# Side-chain swaps in a nanobody against a DUF5655 protein

The target was a DUF5655 domain-containing protein from Acidobacteriota.

Target sequence, possibly a single domain: MKRARPKLHKISEEMKAWSVALADEVASWPQVKFRPMFGFLGAYRANKIFAALPRTRTMDPPNSVAFKLPMENKRLRAKAQSDKRIHFADMARASWLTFVMHSDADVNPALEWLGRAYEAAASQKKK

Starting nanobody, numbered sequentially along the chain: EVKLVESGGGLVQPGGSLRLSCAASGSTFDYIEMGWYRQTPGKQRDLVADIELGGGTNYGDSVKGRFTISRDNTKNTVYLQMNSLKPEDTAVYYCYGVGSNFKAYWGQGTQVTVSS

Backbone model:
Amino acid sequence: MKRARPKLHKISEEMKAWSVALADEVASWPQVKFRPMFGFLGAYRANKIFAALPRTRTMDPPNSVAFKLPMENKRLRAKAQSDKRIHFADMARASWLTFVMHSDADVNPALEWLGRAYEAAASQKKK
Amino acid sequence: EVKLVESGGGLVQPGGSLRLSCAASGSTFDYIEMGWYRQTPGKQRDLVADIELGGGTNYGDSVKGRFTISRDNTKNTVYLQMNSLKPEDTAVYYCYGVGSNFKAYWGQGTQVTVSS
Repeated sequence: MKRARPKLHKISEEMKAWSVALADEVASWPQVKFRPMFGFLGAYRANKIFAALPRTRTMDPPNSVAFKLPMENKRLRAKAQSDKRIHFADMARASWLTFVMHSDADVNPALEWLGRAYEAAASQKKK
Repeated sequence: EVKLVESGGGLVQPGGSLRLSCAASGSTFDYIEMGWYRQTPGKQRDLVADIELGGGTNYGDSVKGRFTISRDNTKNTVYLQMNSLKPEDTAVYYCYGVGSNFKAYWGQGTQVTVSS
């Protein structure tokens, strides 16, 4: 009996173009650095990861980007739950959420969520 | 078949210390983030601490300075050193991890009770 390992799907050209558009804008934000990770591009603010963009592999669902939202920020998480583009499965119990891209019209809404994650990374610094 | 197994919980006096461990097994992928949440009856789970693959950490406000999170990436294991424990730290502590598939996985929880 043979057991195949799960396969990660290669990124589509469309998702690659969206990832590039998102990364170009995010790269302009203060203190942002990118680091490769597992077929994705990790976005960091001052050594704190706040987003992951597909680079060579897709997420589940396909054509998604991931971003980090503090679970204790109930208002912001409720806003995320009301956005149909955000994948809901374990959202109430996890810090990472995914935004599903369907068209070029989703680039600006995705950037708004990446911006909220970027700002949240600053508030998680020391105190 | 991903399994997160917590250990190290128990009863401790105020001012005492505990060290929690959580090992991930049955996974064919690394975890991009691992951490701890805690829950008291009737409340939502609260962040205690998380640590991502590159070493960045976050702490809940009530535990900063008292708790330290660390991880061993070669074992997909996360640790929580809990010092200066207070009765308000009494809770079920849940380990969690975010896999490279961007799904969250949770342990079944371990009870920590701080009482004289």

All structures and binding effects described here were predicted by computation, not measured.

## Trial 1: A104P

Binder Ala104, in CDR3, only grazed target Asp90 and Ala94. Introducing A104P raised the predicted affinity, and the variant became the parent for the next trial. Proline packed against Ala94, and its ring may also have stiffened the loop.

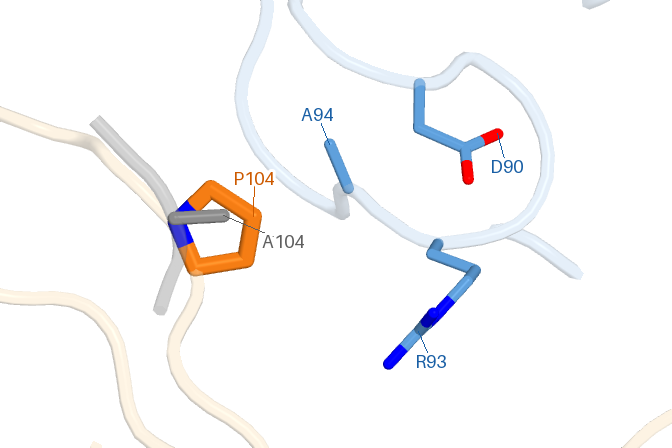
A104P beside Asp90, Arg93 and Ala94, with the old side chain gray, the new one orange and target residues blue. Each close-up shows one of several predicted models, with close polar atoms joined by dashes; only those that persist from model to model count as bonds in the text.

## Trial 2: F102Y

Binder Phe102, in CDR3, sat among target Phe40, Ala52, Met59, Ala66 and Trp96. F102Y yielded a much looser predicted binder and was dropped. No reliable pose emerged, perhaps because this nonpolar pocket could not accommodate a hydroxyl.

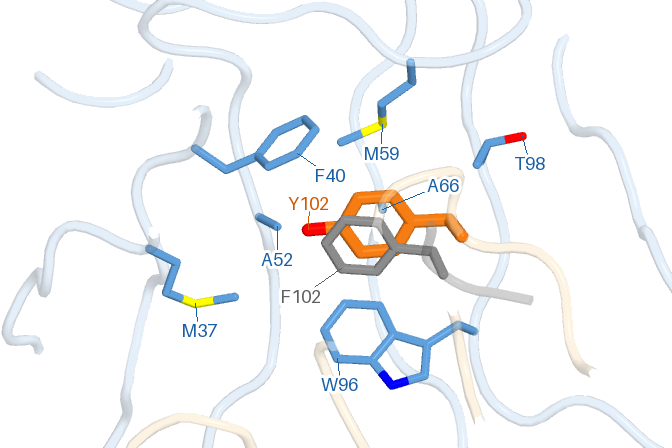
F102Y with target Phe40, Met59 and Trp96.

## Trial 3: F102V

Valine replaced the same pocket-filling phenylalanine. Following F102V, the modelled complex was far less stable, so the parent stayed. The pose was again uncertain. Valine was probably too small, suggesting that the pocket demanded both bulk and a nonpolar ring.

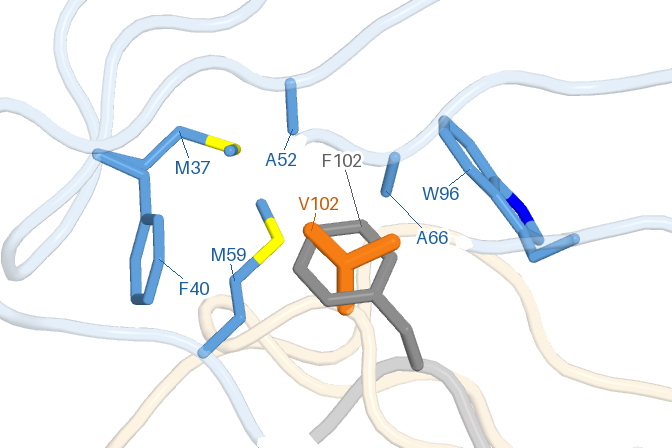
F102V with target Phe40, Ala52 and Trp96.

## Trial 4: E52D

Binder Glu52, in CDR2, lay against target Ile49 and hydrogen-bonded to its backbone. The E52D variant was predicted to bind far better and became the parent. Aspartate made the same contacts, so they did not explain the gain. A shorter side chain may have lost less freedom on binding.

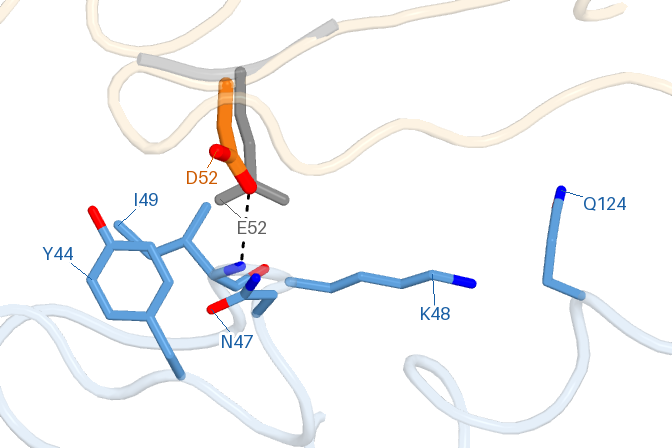
E52D near target Lys48 and Ile49.

## Trial 5: E33D/D52I/T57H/N58D

Binder Glu33, in CDR1, formed a salt bridge with target Lys68 and hydrogen bonds with Ser95 and Trp96. Asp52 held the Ile49 backbone, Thr57 brushed Lys48, and Asn58 rested on Gln124. Together the swaps sharply lowered predicted affinity and were discarded.

The pose shifted. Asp33 lost target Ser95, Ile52 lay against Tyr44 and Ile49 without the backbone bond, and His57 found no lasting partner. A salt bridge from Asp58 to Lys48 apparently could not offset the lost hydrogen bonds.

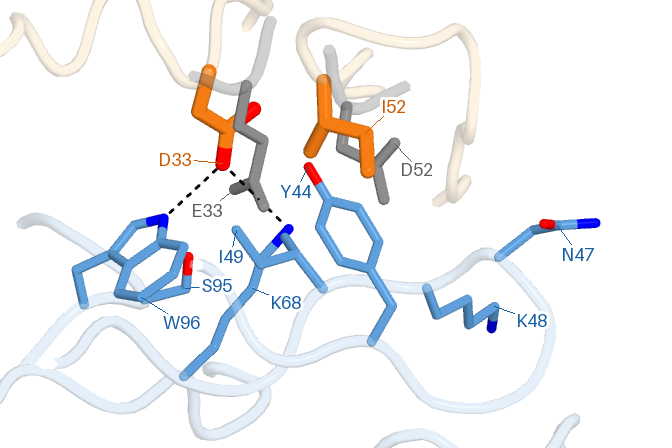
E33D and D52I near target Ile49, Lys68 and Trp96.

## Trial 6: N101Q

Binder Asn101, in CDR3, had no lasting target contact. Introducing N101Q left predicted affinity about level, and the parent stayed. The longer glutamine reached target Met59 and hydrogen-bonded to the backbone of Thr58 and Asp60. Losing the bond between binder Gln44 and target Lys74 may have offset this.

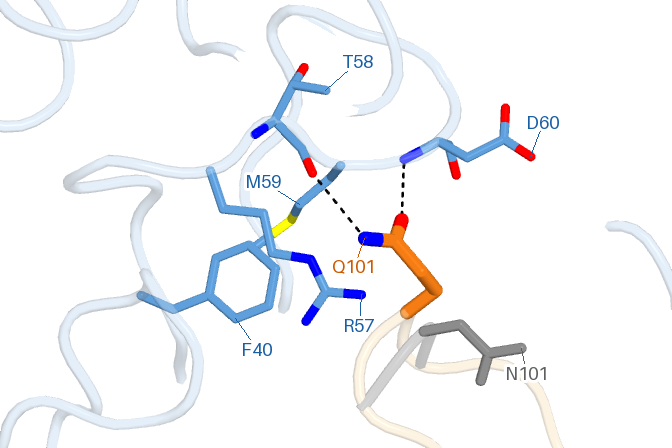
N101Q beside target Thr58, Met59 and Asp60.

## Trial 7: D50G/G56L/N58R/F102Y

In the binder's CDR2, Asp50 paired with target Lys68, Gly56 skimmed Asn47, and Asn58 touched Gln124. Phe102 filled its pocket, now also meeting Met37. These swaps yielded a far looser predicted binder with no dependable pose and were dropped. F102Y had been damaging alone, so the others could not be judged.

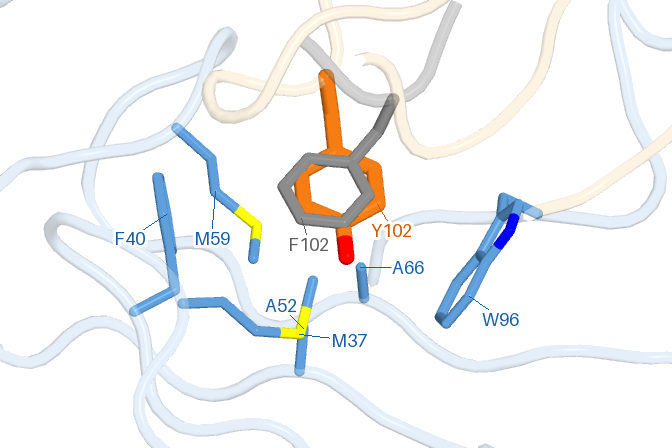
F102Y with target Met37, Phe40 and Trp96.

## Trial 8: N58D

Here only binder Asn58, resting on target Gln124, changed. Following N58D, the modelled complex was about equally stable, and the parent stayed. Asp58 merely brushed target Lys48 and Lys125. Binder Asp50 and Asp52 gained salt bridges to Lys48 while Gln44 lost its bond to Lys74, possibly an even trade.

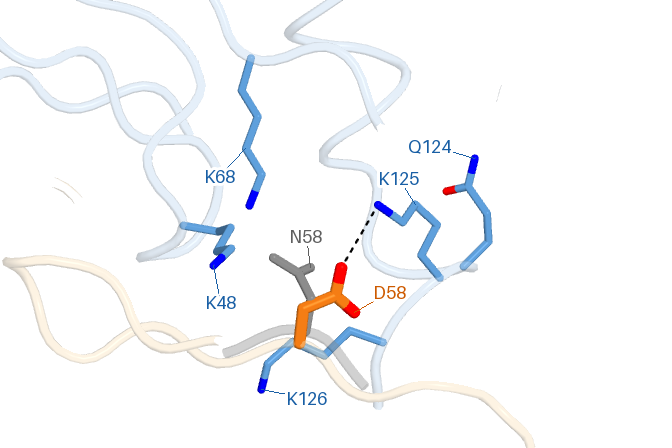
N58D near target Lys48, Gln124 and Lys125.

## Trial 9: D30K

Binder Asp30, in CDR1, leaned on target Phe38. The D30K variant was predicted to bind about equally and was not kept. Lysine leaned on the same ring, suggesting that the sign of the charge mattered little.

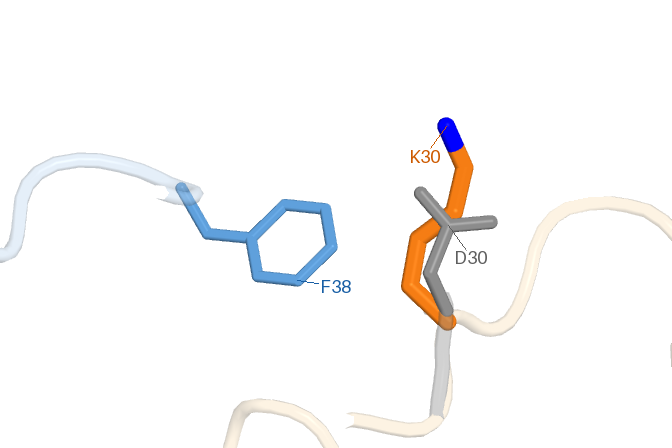
D30K beside target Phe38.

## Trial 10: I32V/D52E/G99A/P104E

Binder Ile32 contacted target Met37, Phe38 and Trp96, Asp52 bonded to Ile49, Gly99 had no steady partner, and Pro104 sat on Ala94. The set cut predicted affinity steeply and was discarded.

In a shifted pose, Val32 lost target Trp96, Glu52 lost the backbone bond, Ala99 gained nothing, and Glu104 lay against Arg93 and Ala94. Changing both previously improved positions plausibly contributed, though no swap was isolated.

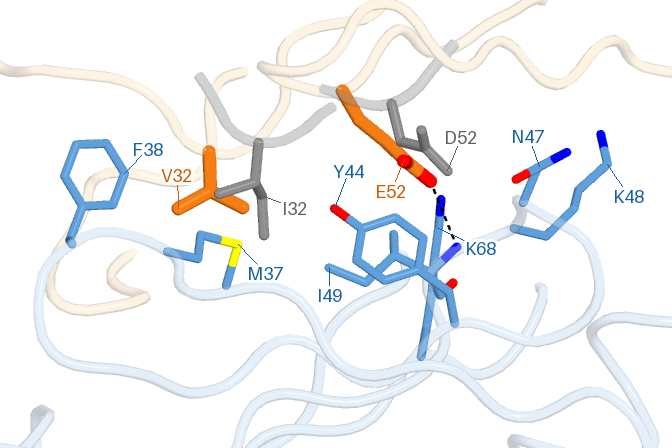
I32V and D52E near target Met37, Phe38 and Ile49.

## Trial 11: D30I/E33M/K103H/P104V

Binder Asp30 touched target Phe38, Glu33 engaged Lys68, Ser95 and Trp96, Lys103 grazed Asp60, and Pro104 met Ala94. Introducing these swaps greatly lowered predicted affinity, so the parent stayed. No trustworthy pose was found. Methionine could not reproduce the Glu33 salt bridge, making it one suspect.

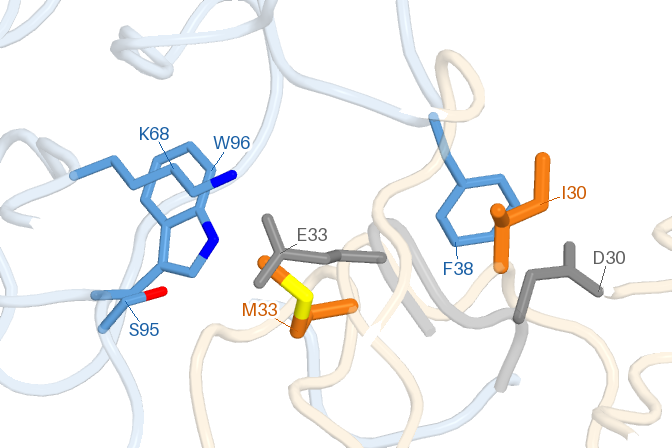
E33M and D30I with target Phe38, Lys68 and Trp96.

## Trial 12: G54T/T57D/V98A/K103S

Binder Gly54 lightly touched target Arg35 and Tyr44, Thr57 brushed Lys48, Val98 pressed on Trp96, and Lys103 grazed Asp60. The combination yielded a much looser predicted binder and was dropped.

Thr54 met target Tyr44 and Asp57 made a backbone hydrogen bond with Lys48, but Ser103 had no steady partner. Ala98 scarcely reached Trp96, which binder Ile32 also lost. Thinner packing around that tryptophan may have outweighed the gains.

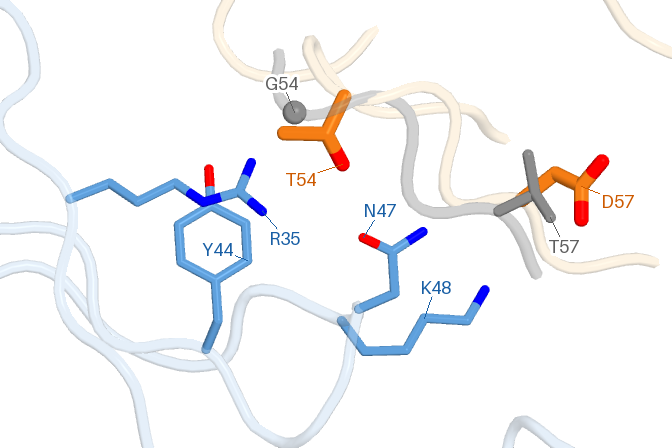
G54T and T57D near target Tyr44 and Lys48.

## Trial 13: D52K/G56P/Y96I/F102N

Binder Asp52 bonded to target Ile49, Gly56 skimmed Asn47, and Phe102 occupied its pocket. Binder Tyr96 lay against target Met71 and hydrogen-bonded to Ser95. Following the swaps, the modelled complex was far less stable, and the parent stayed. The pose was unresolved. A small polar residue in the nonpolar pocket was a likely cause, although the other swaps also removed hydrogen-bonding groups.

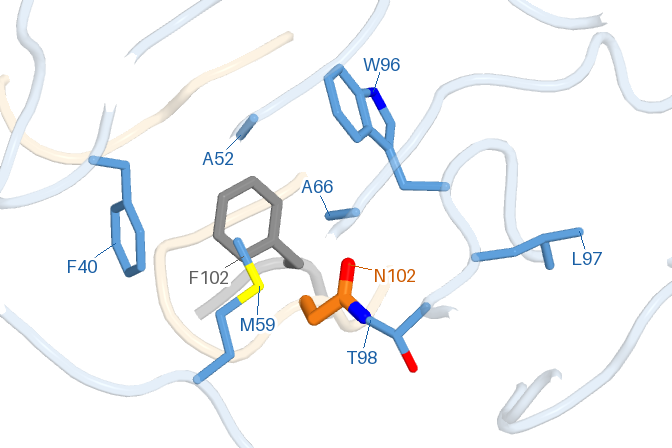
F102N, laid onto the parent's pose, with target Phe40, Met59 and Trp96.

## Trial 14: Y31F/I32V/N58D/P104F

Binder Tyr31 had no lasting contact, Ile32 met target Met37, Phe38 and Trp96, Asn58 touched Gln124, and Pro104 sat on Ala94. The variant was predicted to bind far worse and was discarded.

Phe31 remained unengaged, Val32 kept only target Met37, and Asp58 paired with Lys48 and Lys68. Bulky Phe104 reached Asp90, Ala94 and Trp96, and may have driven the accompanying shift in pose, which loosened CDR1's hold.

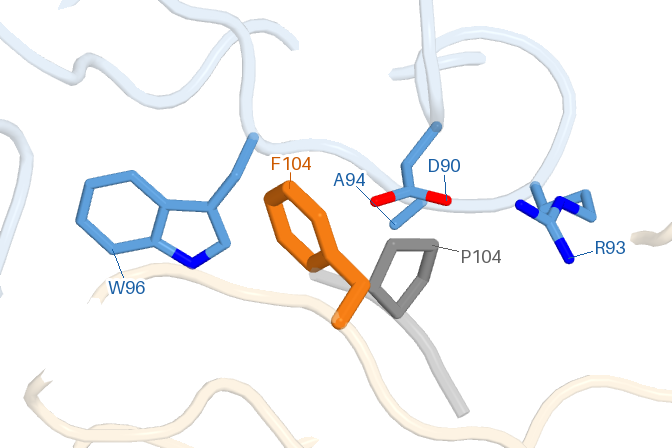
P104F beside target Asp90, Ala94 and Trp96.

## Trial 15: I32V/L53Y/S100D/N101Q

Binder Ile32 contacted target Met37, Phe38 and Trp96, Leu53 and Ser100 both touched Phe38, and Asn101 lacked a steady partner. These swaps raised predicted affinity, and all passed into the new parent.

Val32 kept isoleucine's partners this time, while Tyr53 and Asp100 stayed on target Phe38. Asp100 added a salt bridge to Arg57, Gln101 again engaged Thr58, Met59 and Asp60, and binder Lys103 paired with Asp60. A firmer grip on this target loop may have helped, but N101Q alone had been neutral, and no single swap could be credited.

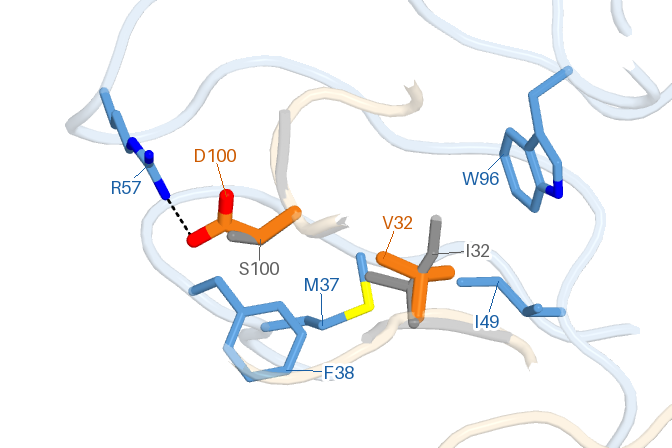
I32V and S100D near target Phe38, Arg57 and Trp96.

## Trial 16: N58D

In this parent, binder Asn58 only grazed target Lys48. Introducing N58D kept predicted affinity about the same, and the swap was not retained. Asp58 lay against target Lys48 and Gln124 and formed salt bridges with Lys68 and Lys125. As in trial 8, the added charge brought no clear benefit, perhaps because it was costly to strip of water.

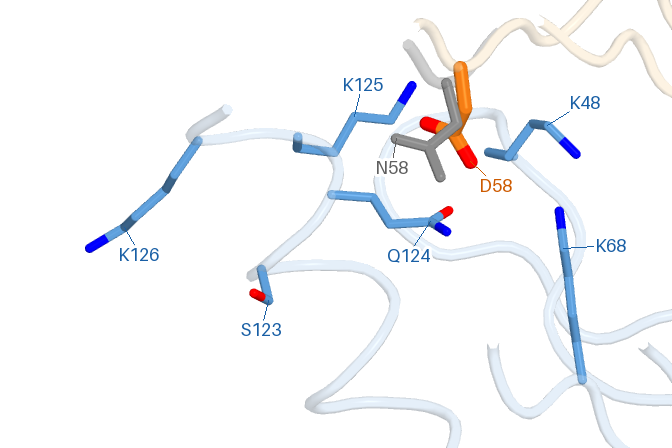
N58D near target Lys48, Lys68 and Lys125.

## The final design

The best design came from trial 15 and carried I32V/E52D/L53Y/S100D/N101Q/A104P. It was predicted to bind far better than the start, with a confidently modelled interface.

Final sequence: EVKLVESGGGLVQPGGSLRLSCAASGSTFDYVEMGWYRQTPGKQRDLVADIDYGGGTNYGDSVKGRFTISRDNTKNTVYLQMNSLKPEDTAVYYCYGVGDQFKPYWGQGTQVTVSS

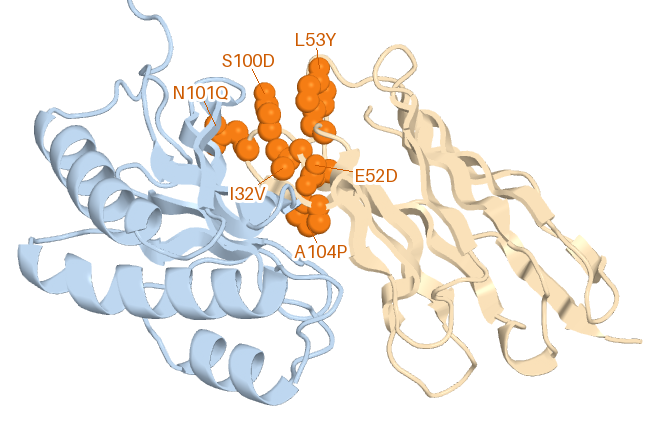
The final complex, with the target pale blue, the binder pale orange and side chains differing from the start as orange spheres.

## What this target wants

The predictions favored phenylalanine at binder position 102, in the pocket lined by target Met37, Phe40, Ala52, Met59, Ala66 and Trp96. Nearby, nonpolar binder residues 32 and 98 covered Trp96, positions 30, 32, 53 and 100 surrounded Phe38, and Tyr96 met target Met71 and Ser95.

The clearest single gains came from a short acid at binder position 52, against the target Ile49 backbone, and proline at 104, against Ala94. The favored design also had acids at 33 and 50 for target Lys68, an acid at 100 for Arg57, and Gln101 and Lys103 along the Thr58 to Asp60 loop, although their individual benefit was not established.

The predictions argued against tyrosine or valine at 102 and, less directly, against combinations that weakened the Glu33 contacts or the packing on target Trp96. Reversing the charge at binder position 30 or adding an acid at 58 made little predicted difference.